A single glutamine sits on a loop beside a run of largely hydrophobic strands, a polar landmark on an otherwise greasy site. The target is an FHA domain-containing protein from Cystobacter, possibly just one domain of it, and the binder is a nanobody. All structures and binding effects here are inferred by computation, not observed.

Target: MGFSVVFIRSEPGFGGDTPMPLGTKTQVPAGVTVFLGRSTDAQIHMPDGTVARLHALLAVMPDKLRLLVVDLGSTNGIHAGGEQRQVTLLASGEEFRIANRYWFRVVLD

Starting nanobody: QVQLVESGGGLVQAGGSLRLSCAASGSTSGIVLMGWYRQAPGKQRELVAAIVINDFIIYADSVKGRFTLSRDNAKNTVYLQMNSLKPEDTAVYYCNVKQLEGYWGQGTQVTVSS

Folding the sequences together gives this model.
Amino acid sequence: MGFSVVFIRSEPGFGGDTPMPLGTKTQVPAGVTVFLGRSTDAQIHMPDGTVARLHALLAVMPDKLRLLVVDLGSTNGIHAGGEQRQVTLLASGEEFRIANRYWFRVVLD
Amino acid sequence: QVQLVESGGGLVQAGGSLRLSCAASGSTSGIVLMGWYRQAPGKQRELVAAIVINDFIIYADSVKGRFTLSRDNAKNTVYLQMNSLKPEDTAVYYCNVKQLEGYWGQGTQVTVSS
Repeated sequence: MGFSVVFIRSEPGFGGDTPMPLGTKTQVPAGVTVFLGRSTDAQIHMPDGTVARLHALLAVMPDKLRLLVVDLGSTNGIHAGGEQRQVTLLASGEEFRIANRYWFRVVLD
Repeated sequence: QVQLVESGGGLVQAGGSLRLSCAASGSTSGIVLMGWYRQAPGKQRELVAAIVINDFIIYADSVKGRFTLSRDNAKNTVYLQMNSLKPEDTAVYYCNVKQLEGYWGQGTQVTVSS
């Protein structure tokens, strides 16, 4: 059991390019740690200068109903629920924003 | 509330080793990440190493292979073994936990001479 993390939109911006196609899904299985970042080692790879090399860590909580998202010290942060967060817990259907631009939805599989 | 106590810093010559420790006390249930950041003068605080909820360990690229993070769960303590130290490792090293708001220790100075 786990989550799918879906890239759903980019904020209206000054360029048309996105770091990945809209709708791109990344699996986060229970017991696995997934990275989001500019590093090619990140499973959610975002080759964009506003994204830190290791921007965020994602892991399924032990209850298997919530996804943990942790800011690893990024310059541009993570937002959820309208606020910048160092740590956030997301239920299925909830969203988070990376680098003030890139929105993801988390979906329980 | 979590209280953090760092220790183990000091002066060492290049190529030497130091071991930092950070003990957490208080309301320690629900810690999802515990580890070390550092800040050199005029620089932003940067991640060095951290242990996360599923025992996965993260290292900054600049310290991989030289630093080793470990944890003593019985004592709520993490240790950072720093080997092959370089002058660029000179910084104040802070222990950090991520829970609801994150907690920082007072810091311990590490200085590496050339």

Numbering runs sequentially along each chain and follows no antibody scheme. At the start, the nanobody's CDR1 touches target Leu68, and its CDR2 spreads over target Thr33, Phe35, Leu57, Met61, Pro62 and Leu72. CDR3 reaches target Val70, Val87 and that glutamine, Gln86. Each mutant is built on the best design so far and compared with it.

## Mutant 1: K98L

Binder Lys98, in CDR3, lies against target Val70 and Val87 and hydrogen-bonds to Gln86. As far as binding the target goes, K98L is predicted to be detrimental. The mutant has no reliable pose, so its contacts cannot be read. Leucine might seem to suit two valines, but it probably lacks the reach and polar tip that lysine offers. Lys98 stays.

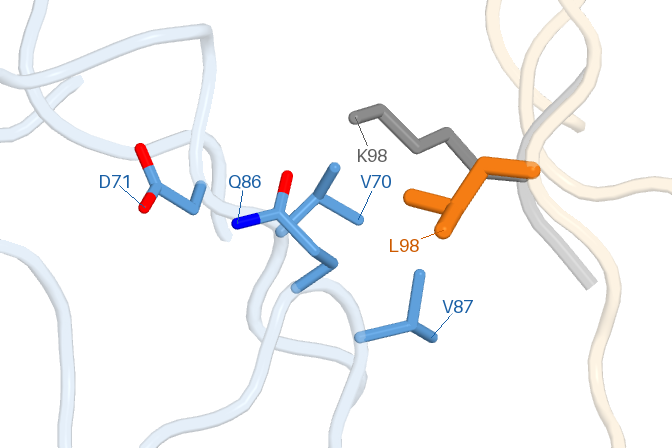
K98L overlaid near target Val70, Asp71, Gln86 and Val87, with the old side chain gray, the new one orange and target residues blue. These views use one predicted model apiece and draw its polar contacts as dashes; the text follows the consensus of the predictions, so the two can differ.

## Mutant 2: I58L

Binder Ile58, in CDR2, rests on target Phe35, Leu57 and Leu72. The I58L mutant is predicted to bind about as tightly as the best design so far. Leucine keeps Phe35 and Leu72 but lets go of Leu57. This hydrophobic patch seems indifferent to where the side chain branches. With nothing gained, Ile58 is kept.

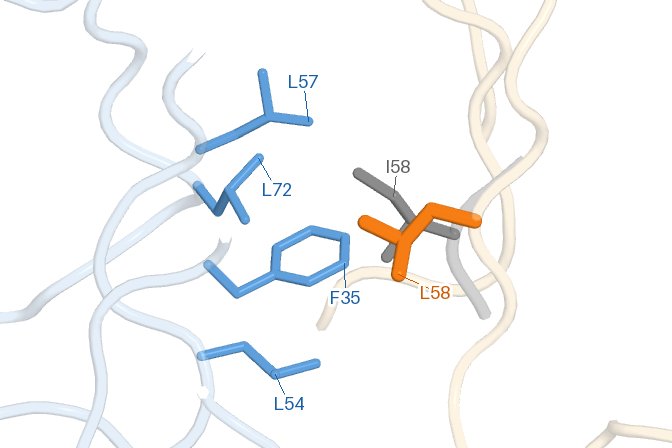
I58L beside target Phe35, Leu57 and Leu72.

## Mutant 3: I58V

I58V shortens the same isoleucine, which spans target Phe35, Leu57 and Leu72. With this mutation, the complex is expected to form about as readily. Valine reaches only Phe35, the partner common to isoleucine, leucine and valine, which suggests that the leucine contacts add little here. The mutation is not carried forward.

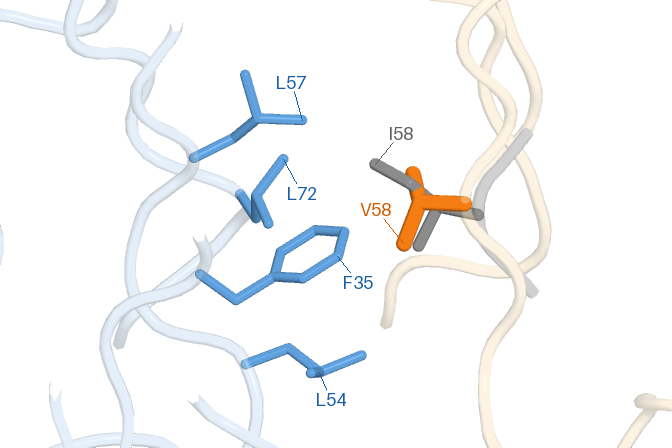
I58V among target Phe35, Leu57 and Leu72.

## Mutant 4: I53V

Binder Ile53, also in CDR2, sits against target Met61 and Pro62. The prediction for I53V is essentially unaltered binding. Valine touches the same loop residues, so the extra carbon of isoleucine appears dispensable. Ile53 remains.

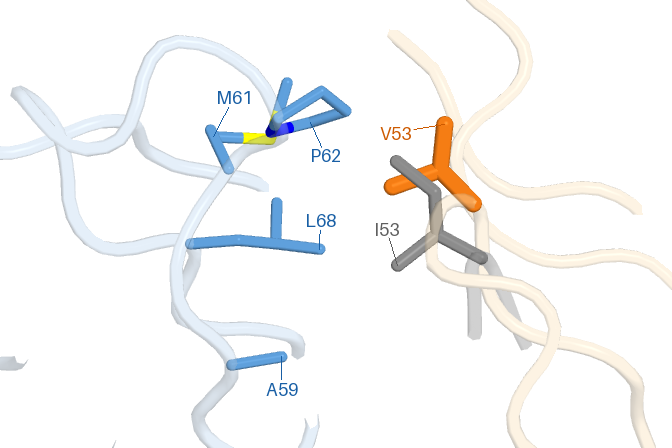
I53V with target Ala59, Met61, Pro62 and Leu68.

## Mutant 5: G102Q

Binder Gly102, in CDR3, has no lasting contact with the target. If G102Q were made, predicted binding would be greatly improved. The new glutamine leans on target Gln86 and hydrogen-bonds to it, a natural pairing because each amide can both donate and accept. Replacing glycine may also steady the loop, so the hydrogen bond need not be the cause. This mutant becomes the best design so far.

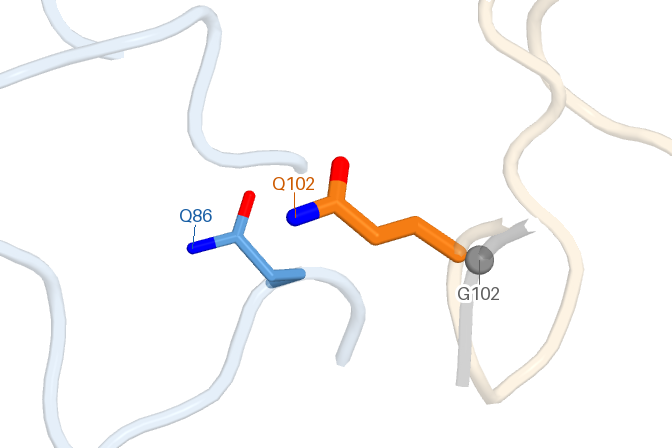
G102Q next to target Gln86.

## Mutant 6: K98I

Binder Lys98 still lies on target Val70 and Val87 and hydrogen-bonds to Gln86. For binding, K98I is predicted to be severely detrimental. As with leucine, no dependable pose emerges. A short, branched hydrocarbon apparently cannot stand in for a flexible chain ending in a charge, even with Gln102 present. Lysine is retained.

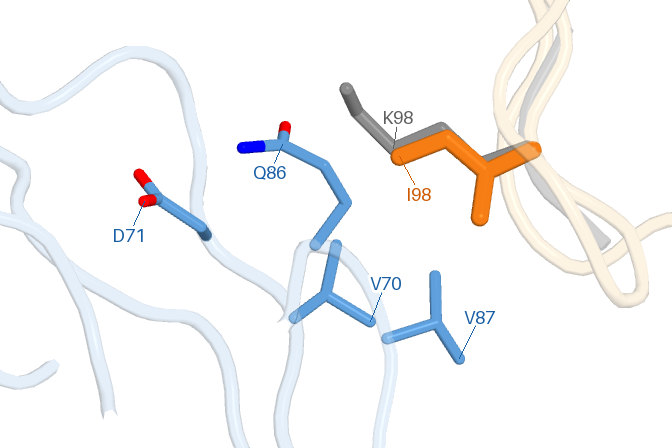
K98I overlaid near target Val70, Asp71, Gln86 and Val87.

## Mutant 7: L33F

Binder Leu33, in CDR1, only grazes target Val70 and Leu72. The L33F mutant is predicted to bind more tightly than the best design so far. The phenyl ring settles against both residues, plausibly filling space that leucine leaves open.

Contacts in CDR2 change too. Binder Phe56 leaves target Phe35 for Gly31, Val32 and Ala59, while binder Asn54 loses target Gly31 and binder Ile58 loses target Leu72. The benefit may therefore extend beyond the ring itself. L33F is carried forward with G102Q.

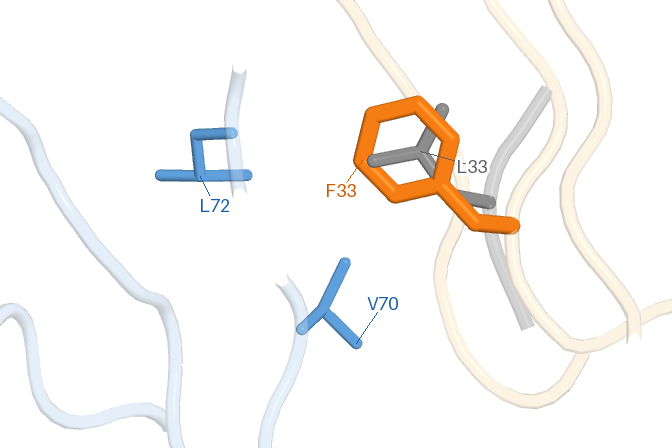
L33F beside target Val70 and Leu72.

## Mutant 8: F56H

Binder Phe56, in CDR2, now covers target Gly31, Val32, Thr33 and Ala59. If the binder undergoes F56H, the complex is expected to form less readily. Histidine touches only Thr33, to which it hydrogen-bonds. Binder Ile53 picks up target Ala59, but binder Val32, Phe33 and Ile58 lose target Val87, Val70 and Leu57, respectively. The new bond probably does not repay this wider loosening. Phe56 stays.

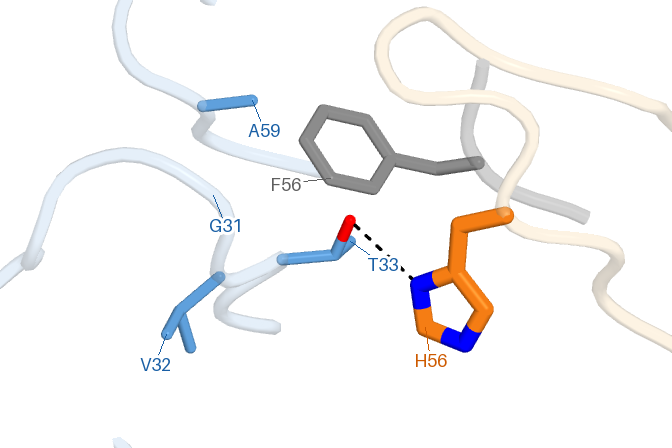
F56H with target Gly31, Val32, Thr33 and Ala59.

## Mutant 9: L100W

Binder Leu100, in CDR3, brushes target Gln86 and Val87. The calculation for L100W gives roughly unchanged binding. Tryptophan lies against target Arg85 instead. Aromatic rings often pair well with arginine, but this contact at the rim of the site seems to add little. Leu100 is kept.

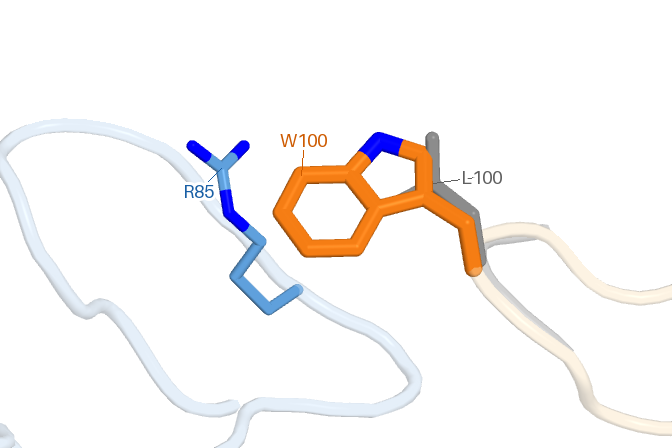
L100W next to target Arg85.

## Mutant 10: F33I

Binder Phe33 presses on target Val70 and Leu72. If F33I were made, predicted binding would be badly compromised. Isoleucine makes only glancing contact with those residues and Leu57. Binder Phe56 slips back to target Phe35, leaving Gly31, Val32 and Ala59, and binder Asn54 gains a hydrogen bond to target Thr33. Isoleucine, like leucine, is probably too small to fill this space, so hydrophobicity alone is not enough. Phe33 stays.

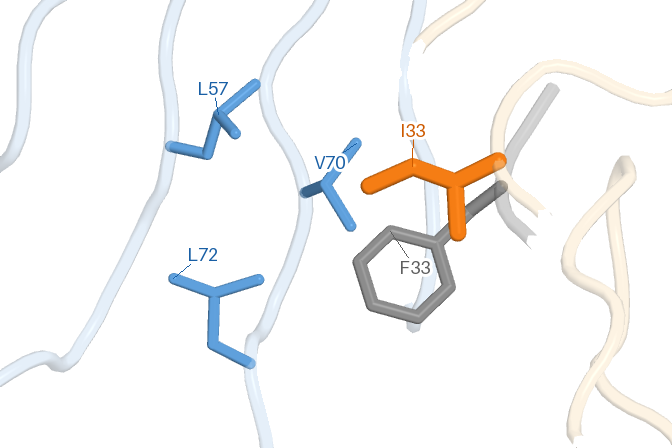
F33I near target Leu57, Val70 and Leu72.

## Mutant 11: D55G

Binder Asp55, in CDR2, makes no persistent contact with the target. In terms of binding, D55G is predicted to be neutral. Glycine makes no such contact either, though binder Asn54 gains a hydrogen bond to target Thr33 and binder Phe56 loses target Ala59. The charge here appears unimportant. Asp55 is left in place.

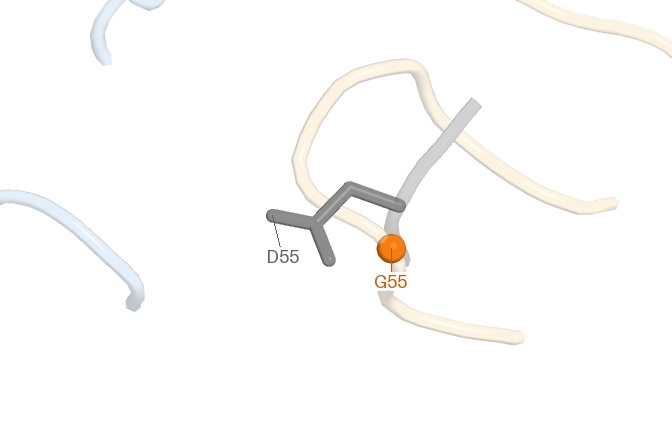
D55G, with no target residue close enough to be drawn.

## Mutant 12: Q99Y

Binder Gln99, in CDR3, lightly touches target Val87. The Q99Y mutant is predicted to bind far less tightly than the best design so far. Tyrosine finds no steady partner, the nanobody shifts on the target, and binder Gln102 no longer rests against target Gln86. The bulky ring may disturb how CDR3 sits, showing how a residue with little contact can still matter. Gln99 is retained.

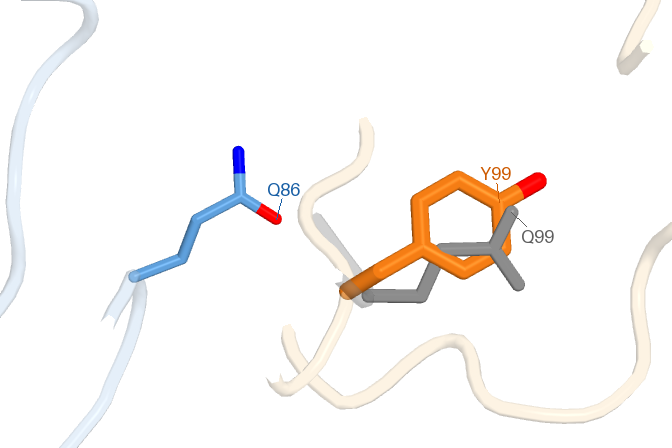
Q99Y overlaid near target Gln86.

## Mutant 13: Q102S

Binder Gln102 leans on target Gln86 and hydrogen-bonds to it. After Q102S, the complex is expected to form about as readily. Serine keeps the contact but not the hydrogen bond. The earlier gain therefore probably comes from having a side chain against Gln86, or from losing glycine's flexibility, more than from the amide pairing. Gln102 remains.

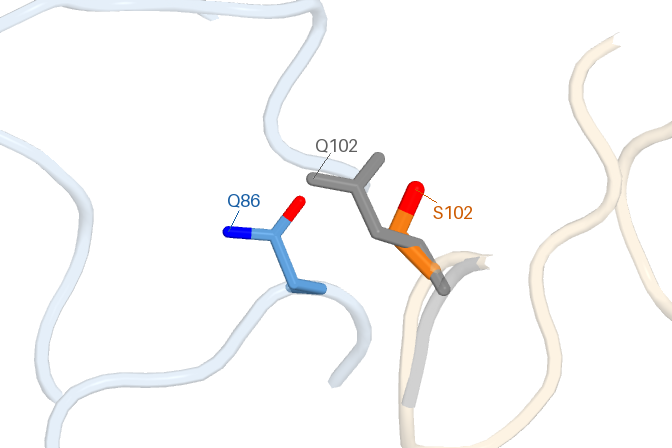
Q102S beside target Gln86.

## Mutant 14: F33P

F33P replaces the binder ring that rests on target Val70 and Leu72. The prediction is strongly impaired binding. No trustworthy pose is found, so any explanation is tentative. Proline lacks the reach of phenylalanine, and it also restricts the backbone and removes an amide hydrogen, which could distort CDR1. Phe33 is kept.

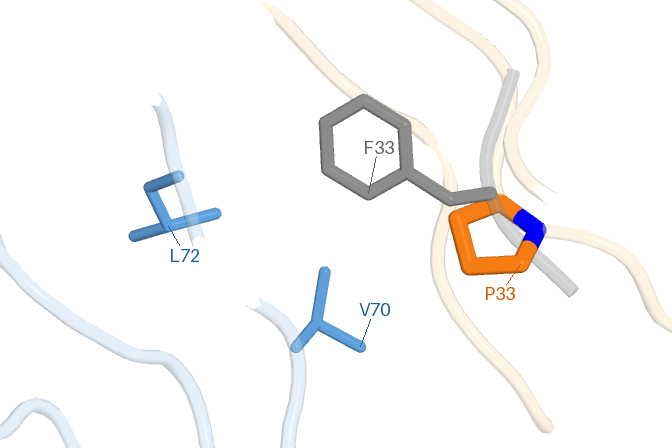
F33P overlaid near target Val70 and Leu72.

## Mutant 15: K98H

Binder Lys98 still crosses target Val70 and Val87, but its hydrogen bond now goes to the backbone of Asp71. If K98H were made, binding is predicted to be heavily compromised. Once again there is no reliable pose. Histidine is polar, yet shorter, stiffer and mostly uncharged. Together with leucine and isoleucine, it suggests that this position needs length, positive charge or both. Lys98 stays.

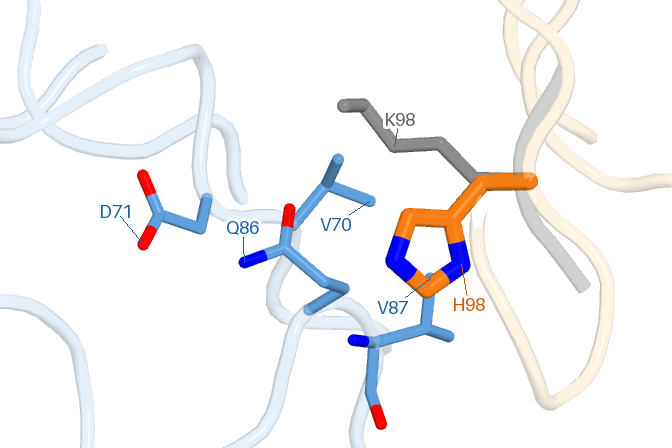
K98H overlaid near target Val70, Asp71, Gln86 and Val87.

## Mutant 16: I53P

Binder Ile53 at this point touches target Met61, Pro62 and Leu68. Where binding is concerned, I53P is predicted to be detrimental. The pose moves, and proline lands on target Leu57 and Ala59, with a backbone hydrogen bond to Thr33. Binder Asn54 gains contacts along target Gly31 to Thr33, but binder Val32, Phe33 and Phe56 lose target Val87, Val70 and Gly31, respectively. Since valine is tolerated here, proline's constrained backbone is a likelier cause than its size. Ile53 is retained.

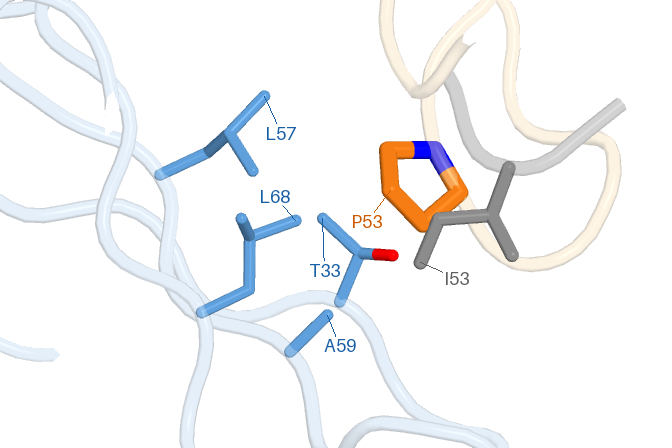
I53P overlaid near target Thr33, Leu57, Ala59 and Leu68.

## Mutant 17: F56T

Binder Phe56 lies across target Gly31, Val32, Thr33 and Ala59. The F56T mutant is predicted to bind more tightly than the best design so far. Threonine gives up that packing and hydrogen-bonds to target Thr33, while binder Phe33 loses target Val70.

Histidine also bonds to Thr33 and fares worse, so the contacts do not fully explain the gain. Perhaps the smaller threonine fits beside this loop with less disturbance, since binder Val32 and Ile58 keep their hold on target Val87 and Leu57. F56T is carried forward.

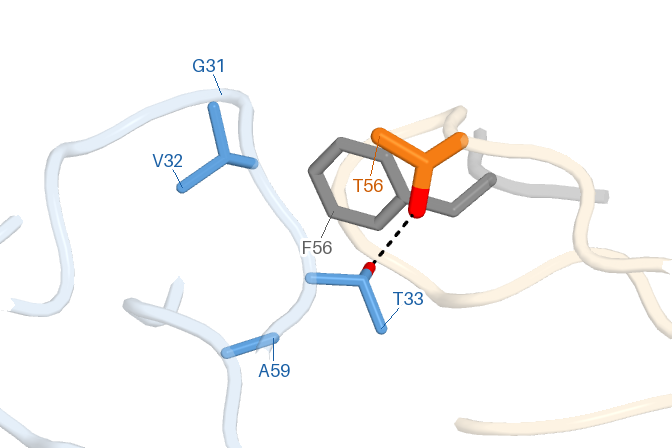
F56T with target Gly31, Val32, Thr33 and Ala59.

## What the target asks of a binder

The best design overall is L33F+F56T+G102Q. Its modelled interface is confident, and it is predicted to bind far better than the starting nanobody.

Final nanobody: QVQLVESGGGLVQAGGSLRLSCAASGSTSGIVFMGWYRQAPGKQRELVAAIVINDTIIYADSVKGRFTLSRDNAKNTVYLQMNSLKPEDTAVYYCNVKQLEQYWGQGTQVTVSS

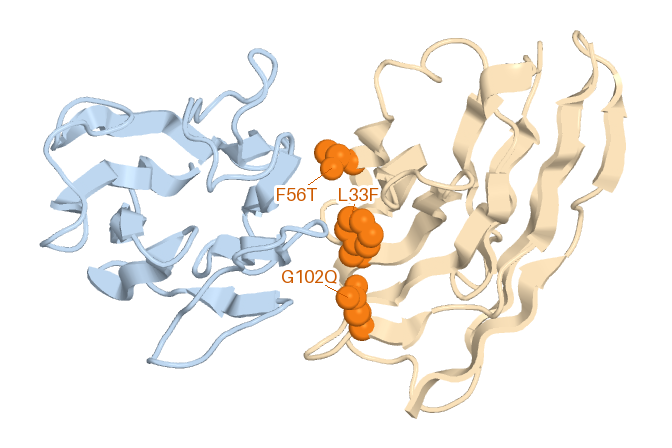
The whole final complex, with the target pale blue, the binder pale orange and the side chains at L33F, F56T and G102Q as orange spheres.

The predictions favor hydrophobic cover for the target's strands. Binder position 33 does best with phenylalanine against target Leu72. Medium aliphatic side chains suffice at binder 53, on target Met61 and Pro62, and at binder 58, on target Phe35. Binder Val32, Tyr37 and Val52 complete this cover, though none is tested by mutation.

Along the target's loops, the predictions favor polar partners: threonine at binder 56 for target Thr33, and glutamine or serine at binder 102 for target Gln86. Binder 98, over target Val70 and Val87, calls for lysine, with its long hydrocarbon stem and charged tip. Binder Asp61 starts in a salt bridge with target Arg53 but ends near target Asp41, a possible repulsion that remains untested.

The choices to avoid, by these predictions, are leucine, isoleucine or histidine at binder 98, small aliphatic residues at 33, proline at 33 or 53, histidine at 56, tyrosine at 99 and glycine at 102.